# Designing a minibinder against a tetratricopeptide repeat protein

How does a small helical protein cover a surface where greasy side chains lie close to charged ones? Burying nonpolar groups is generally favorable, but polar groups stripped of water need new partners. This is the problem posed by a largely helical site on a tetratricopeptide repeat protein from a Marinimicrobia bacterium.

Target sequence: MSKEINKINELLKIYPQDVVLMISLAQAYFDNKDYQKAVDTSREILQINPDYSVAYRILGRALVKTEELTDAIKTYKKGIVVAGKNGDLQVAKEMTVFLGRLEKN

Starting binder, 72 residues: EEERERELEREIREALRRLRRGLQSGNREEAAAALEELLRLLERYAEVNGEDAEELKRIAKRIYDAFFPDNQ

Computed backbone of the complex, before any changes:
Amino acid sequence: MSKEINKINELLKIYPQDVVLMISLAQAYFDNKDYQKAVDTSREILQINPDYSVAYRILGRALVKTEELTDAIKTYKKGIVVAGKNGDLQVAKEMTVFLGRLEKN
Amino acid sequence: EEERERELEREIREALRRLRRGLQSGNREEAAAALEELLRLLERYAEVNGEDAEELKRIAKRIYDAFFPDNQ
Repeated sequence: MSKEINKINELLKIYPQDVVLMISLAQAYFDNKDYQKAVDTSREILQINPDYSVAYRILGRALVKTEELTDAIKTYKKGIVVAGKNGDLQVAKEMTVFLGRLEKN
Repeated sequence: EEERERELEREIREALRRLRRGLQSGNREEAAAALEELLRLLERYAEVNGEDAEELKRIAKRIYDAFFPDNQ
């Protein structure tokens, strides 16, 4: 496990369930190619607050990497709606592109 | 020593809350300011604990990139 992931987990012991730290953790798992942990962490974030549009982007990308494409499509569709409501235009734009690629195969 | 660390942890908690608020509301200016403050506090946290701040700086950059993915 990378030293960065270990440090994030140490901070989460001090700041339990802090969504910003958990987003950093999910992204770190993804970058470390631990895609299942990125999926699990992203889902935990969305259980805490389903309005964090960035978590949908991480989850969708990780689900593609685990080849769970039906769930990735569903995730991106929901994430685009949430990002639009939140004004997260760049995140919505990225997920729209990712969704289009998956639906066209 | 412990008081200084606990006060710093409280300040980090506040910076995290401000960042959450700015990100949830779509207020990029508030989110960016809170992230800069978080970086400064994390550097002080590493110093107080005798740790290298490198991992903490990478955590902060990862947070920023996750929420502001535009490379412009």

All structures and binding effects here are computed, and none has been tested experimentally. Each variant is made from, and compared with, the best design so far, called the parent. Residues belong to the binder unless marked as the target's.

## Helices 1 and 2 and the tail

The first variant puts methionine in place of Arg13, isoleucine in place of Leu19 and threonine in place of Gln24 on helix 1, plus leucine in place of loop residue Gly26. Arg13 rests on target Tyr15 and Leu19 on target Val20, while the others only graze the surface. Given these replacements, the variant is expected to fall far short of the parent in binding. It has no reliable modeled placement, and no single replacement can be blamed.

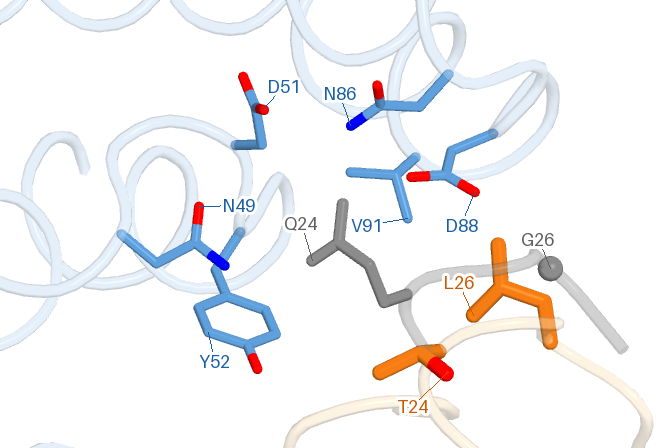
Threonine for Gln24 and leucine for Gly26 near target Asn49, Tyr52 and Asn86, with old side chains gray, new ones orange and target residues blue. The close-ups each come from a single predicted structure, whose polar contacts are dashed; a bond that most other predictions lack is treated as absent in the text.

Let's talk about phenylalanine in place of Tyr45, a helix 2 residue that brushes target Ile14. It is predicted to hurt binding greatly. The resulting pose is uncertain, but since only a hydroxyl is removed, that group may help hold the fold or the interface together.

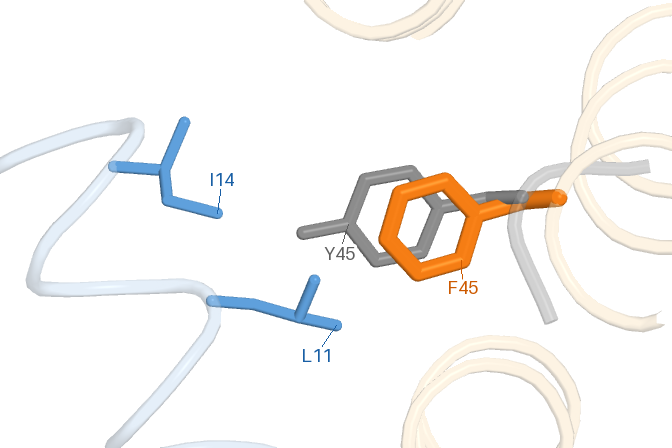
Phenylalanine for Tyr45, overlaid on the parent's pose, near target Leu11 and Ile14.

Next comes tyrosine in place of Asp70, a tail residue lying against target Gln90. Carrying it, the binder is predicted to attach less firmly. No dependable pose emerges to show why.

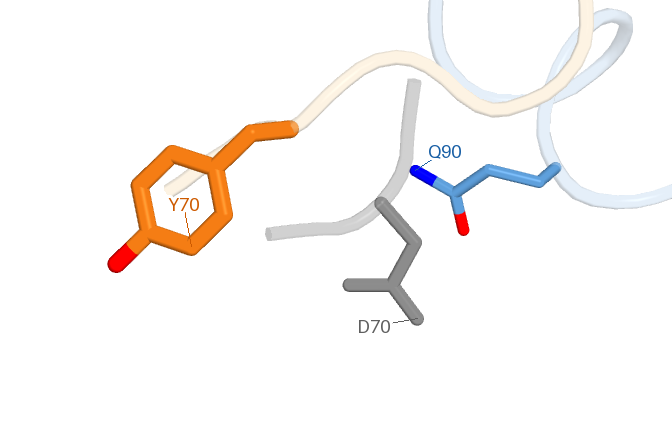
Tyrosine for Asp70 beside target Gln90.

## Helix 3 and its surroundings

One variant combines glutamate in place of Arg20 on helix 1 with tyrosine in place of Arg62 and histidine in place of Phe67 on helix 3. Arg20 forms a salt bridge with target Asp18, Arg62 pairs with target Glu4 and Asp31, and Phe67 covers target Ile23 and Val54. Introduced together, these replacements improve predicted affinity, and the variant becomes the parent.

Glu20 now lies against target Val19 and Val20, and Tyr62 spreads over a patch including target Ser24, Gln27 and Ala28. His67 keeps the old ring's contacts and adds a hydrogen bond to target Tyr52. Rings with polar groups may suit this mixed surface, although their individual contributions are unresolved.

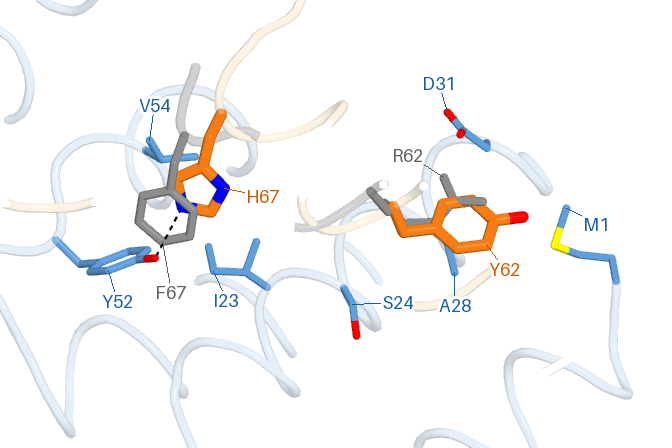
Tyrosine for Arg62 and histidine for Phe67 among target Ile23, Ser24, Ala28, Asp31, Tyr52 and Val54.

Asp70 now has no lasting target contact. The modeled complex suggests that asparagine in place of Asp70 leaves binding about the same, so the parent stays. Asparagine finds no partner either, suggesting that this charge matters little.

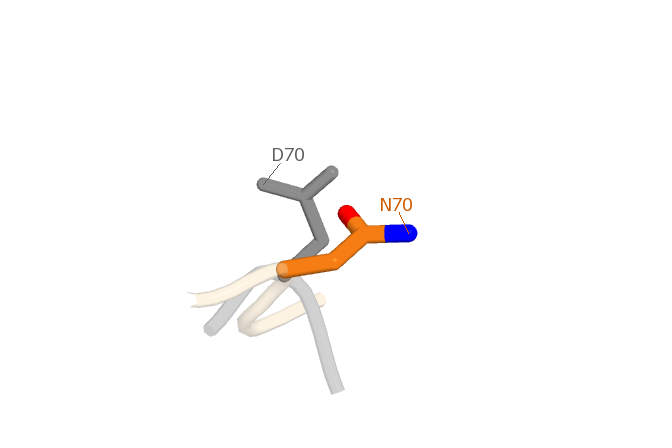
Asparagine for Asp70, with no target residue close enough to draw.

Another variant has methionine in place of Arg13 and, in the loops, histidine in place of Glu51, phenylalanine in place of Pro69 and tyrosine in place of Gln72. The first three originally meet target Tyr15, Lys7 and Arg57, respectively, while Gln72 has no regular partner. Given this set, binding is expected to fall well below the parent's. No pose is trustworthy. Met13 has now appeared in two poor variants, though never alone.

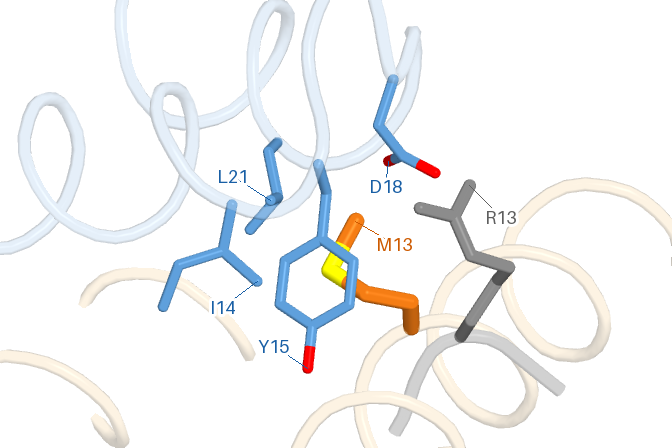
Methionine for Arg13, overlaid on the parent's pose, near target Ile14, Tyr15, Asp18 and Leu21.

Consider arginine in place of Asp65, a helix 3 residue with no persistent target contact. It is predicted to hurt binding. Arg65 gains a salt bridge to target Asp31, but Tyr62 loses contact with target Ser24. The new charge pair may not repay the disturbed packing in this parent.

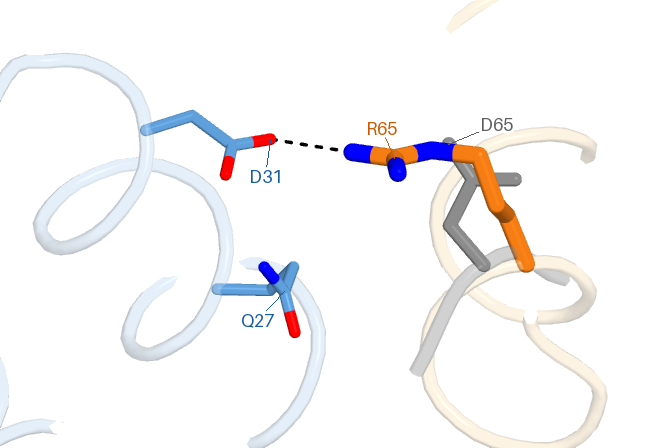
Arginine for Asp65 near target Gln27 and Asp31.

Ala60, also on helix 3, does not steadily touch the target either. Carrying valine in place of Ala60, the binder is expected to attach more firmly, and the replacement is kept. The contacts are unchanged and do not explain the gain; the larger side chain may steady the binder's own fold.

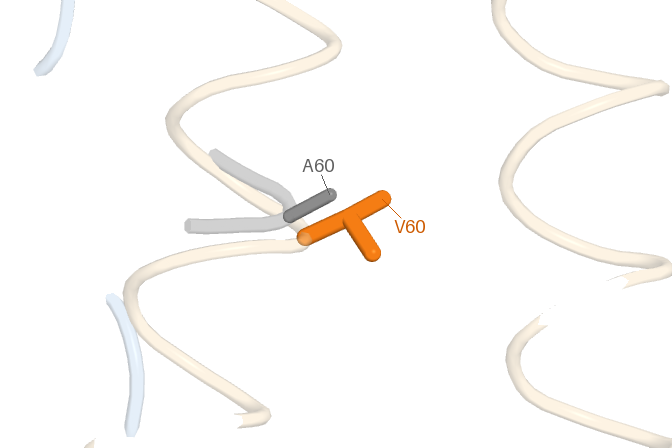
Valine for Ala60, with no target residue within drawing range.

## Facing the target's charged first helix

Along helix 3, a variant puts proline in place of Ala53, valine in place of Glu55, lysine in place of Arg58 and arginine in place of Asp65. Ala53 has no regular partner, Glu55 touches target Lys3 and Lys7, Arg58 pairs with target Glu4, and Asp65 now grazes target Arg57. Introduced as a group, they give a better computed affinity, and all four carry forward.

Val55 adds contact with target Glu4, Lys58 preserves the salt bridge, and Arg65 again pairs with target Asp31. Pro53 stays off the target, perhaps stiffening the start of the helix. Because Arg65 alone is unfavorable in an earlier parent, its effect may depend on context or be outweighed by the others.

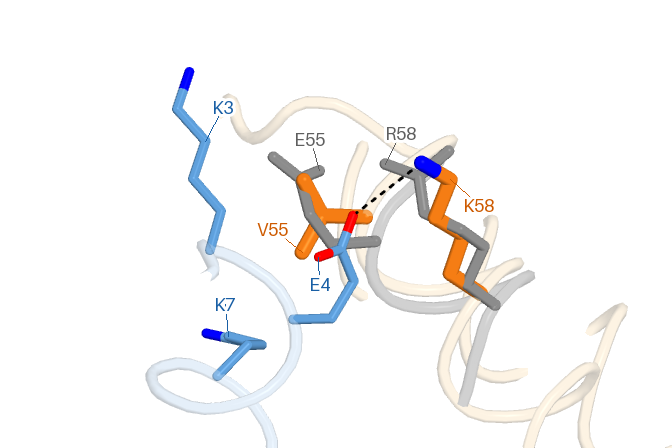
Valine for Glu55 and lysine for Arg58 beside target Lys3, Glu4 and Lys7.

In the preceding loop, Glu51 forms a salt bridge with target Lys7. Modeling suggests that tyrosine in place of Glu51 leaves binding essentially unchanged, and glutamate stays. The ring leans on the same lysine, so packing may compensate for the lost charge pair.

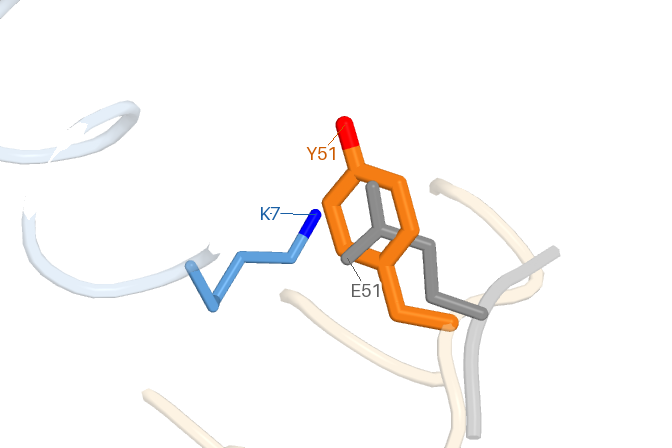
Tyrosine for Glu51 beside target Lys7.

## The middle of the site

Ala66 on helix 3 touches target Gln27 and has a backbone hydrogen bond with target Arg57. Given leucine in place of Ala66, the variant is expected to bind less well than the parent. Both interactions survive, but contacts shift elsewhere: some form, while Val55 leaves target Lys3 and Ile59 loses its backbone hydrogen bond with target Ser24. The added bulk probably nudges the helix.

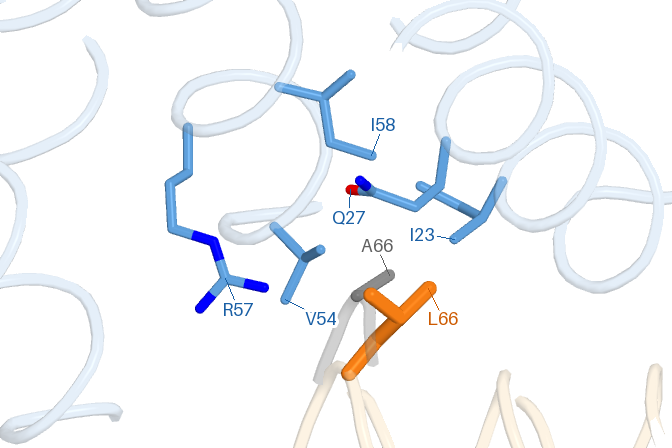
Leucine for Ala66 among target Ile23, Gln27, Val54, Arg57 and Ile58.

Now take methionine in place of Ile12, aspartate in place of Glu20, and phenylalanine in place of both Tyr45 and Tyr62. Ile12 meets target Tyr15, Glu20 target Val19 and Val20, Tyr45 target Leu11, and Tyr62 the patch around target Gln27. The combination is predicted to hurt binding severely. Phe62 keeps its contacts, but the other three disengage, and helix 1 loses its hold on target Tyr15. Phe45 is a plausible culprit, given its effect alone.

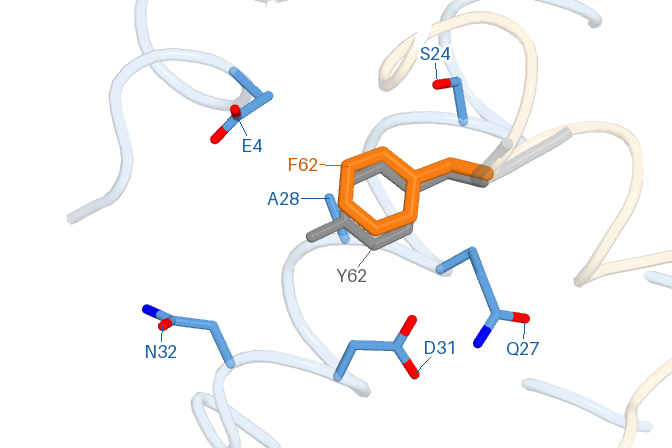
Phenylalanine for Tyr62 near target Glu4, Ser24, Gln27, Ala28 and Asp31.

The next variant has leucine in place of Tyr45, tyrosine in place of Lys58, glutamate in place of Ile59 and lysine in place of Arg65. Tyr45 contacts target Leu11 and Ile59 target Lys7 and Ile8, while Lys58 and Arg65 pair with target Glu4 and Asp31. Carrying these, the binder is predicted to attach far less firmly. No clear pose results. Burying a charge beside target Ile8 could be costly, as could losing Tyr45.

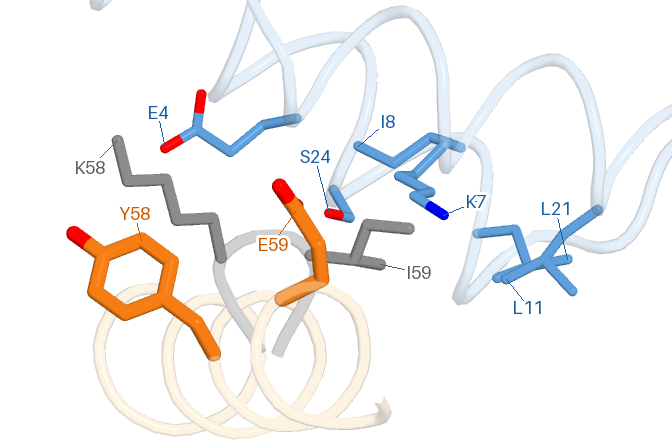
Glutamate for Ile59 and tyrosine for Lys58 near target Glu4, Lys7, Ile8 and Leu11.

Ala34 on helix 2 makes no sustained target contact. Introduced into the binder, arginine in place of Ala34 improves predicted affinity and joins the parent. Arg34 also stays off the target, but Leu23 on helix 1 now reaches target Val20, suggesting an indirect effect on helix placement.

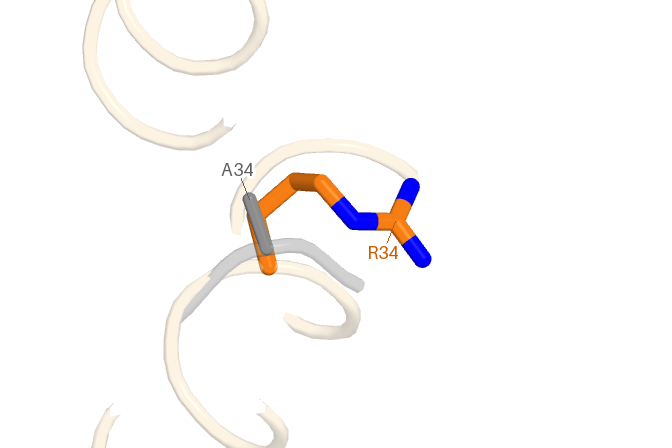
Arginine for Ala34, with no target residue near enough to show.

## Around target Val20 and Lys7

Ile63 on helix 3 sits against target Val20 and Ser24. The modeled complex suggests that glutamate in place of Ile63 greatly loosens binding. Glu63 hydrogen-bonds to target Ser24, while Leu23 loses target Val20. Those bonds probably cannot repay the cost of removing water from a carboxylate in such nonpolar surroundings.

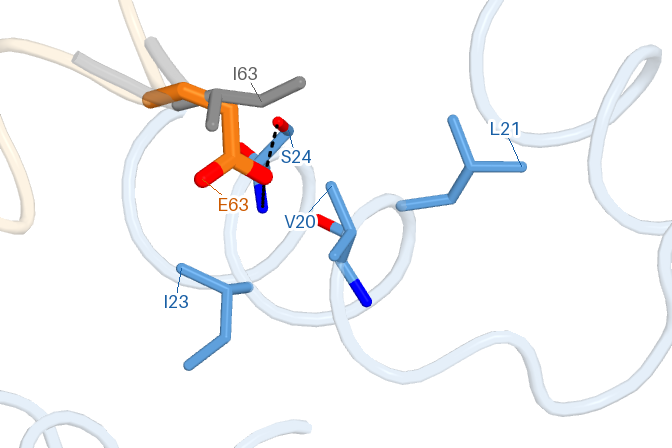
Glutamate for Ile63 among target Val20, Leu21, Ile23 and Ser24.

Another combination puts lysine in place of Leu19, glutamine in place of Glu20, phenylalanine in place of Leu23 and aspartate in place of Glu51. The first three originally touch target Val20, and Glu51 pairs with target Lys7. Given these replacements, expected binding falls far short of the parent's. Asp51 keeps the salt bridge, but all three helix 1 positions lose contact, pointing to that patch as the likely trouble.

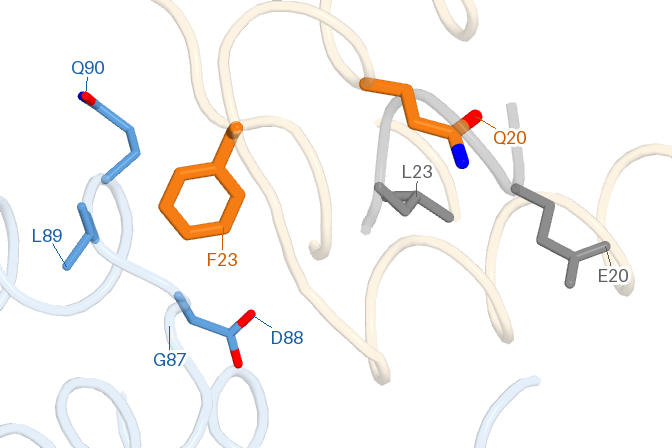
Glutamine for Glu20 and phenylalanine for Leu23, with the parent overlaid on the new pose, near target Gly87, Asp88, Leu89 and Gln90.

Let's turn to phenylalanine in place of Ile12, threonine in place of both Leu23 and Val55, and alanine in place of Ile63. Ile12 touches target Tyr15, Leu23 and Ile63 share target Val20, and Val55 meets target Lys3, Glu4 and Lys7. The set is predicted to hurt binding badly. Phe12 and Ala63 remain in contact, but Thr23 leaves target Val20 and Thr55 leaves target Lys3. Glu9 and Leu16 release target Tyr15, although Tyr45 gains a hydrogen bond to it. Reduced nonpolar packing is a plausible cause.

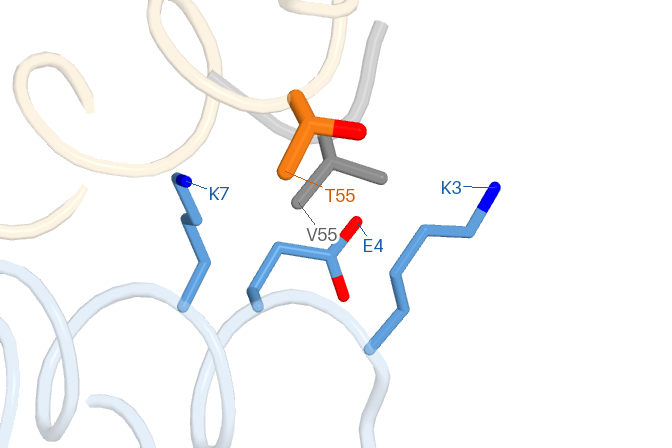
Threonine for Val55 beside target Lys3, Glu4 and Lys7.

A further variant has serine in place of Glu1, aspartate in place of Asn27, methionine in place of Leu56 and asparagine in place of Asp70. Leu56 on helix 3 touches target Lys7; the others are loop residues without stable partners. Carrying all four, the binder is predicted to attach more firmly, and they are kept. Met56 retains the lysine contact, while on helix 2 Leu42 gains target Leu11 and Tyr45 gains target Ile14. Closer seating of that helix may explain the gain, but no single replacement can take credit.

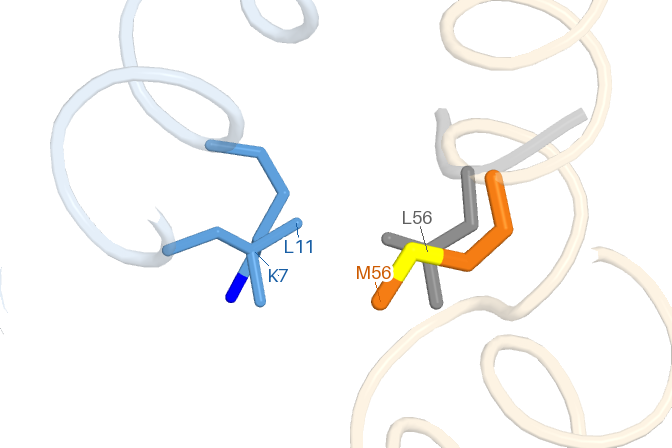
Methionine for Leu56 near target Lys7 and Leu11.

## The interface as a whole

That variant is the best overall, with a confidently modeled interface and far better predicted binding than the starting design.

Final sequence: SEERERELEREIREALRRLERGLQSGDREEAAARLEELLRLLERYAEVNGEDPEVMKKIVKYIYRAHFPNNQ

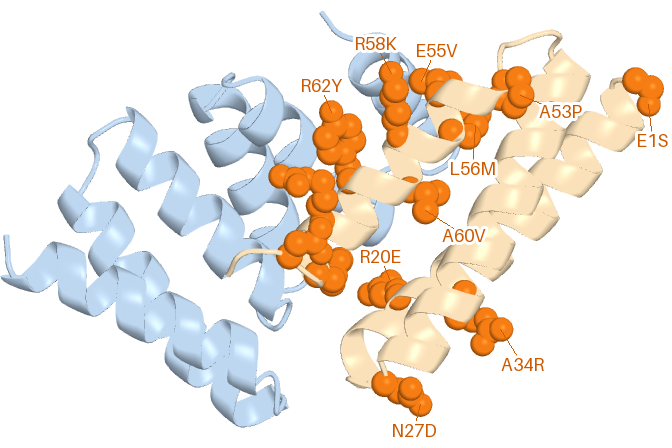
The final complex, with the target pale blue, the binder pale orange and side chains that differ from the start as orange spheres.

The predictions favor nonpolar coverage of target Tyr15 and Val20 by Ile12, Leu16, Leu19 and Leu23, supported by Glu9, Arg13 and Glu20. Helix 2 contributes Leu42 and Tyr45, whose hydroxyl appears important. On helix 3, they favor hydrophobic residues at 59 and 63 and a small one at 66. Polar rings at 62 and 67 and positive charges at 58 and 65, facing target Glu4 and Asp31, are supported only in combinations. Position 51 accepts glutamate or tyrosine against target Lys7, while Val60 and Arg34 seem to help indirectly.

The predictions argue against charge in the nonpolar center, added bulk at 66, tyrosine at 70 and combinations that pull helix 1 away. For this target, they favor preserving close packing over adding a salt bridge or hydrogen bond at its expense.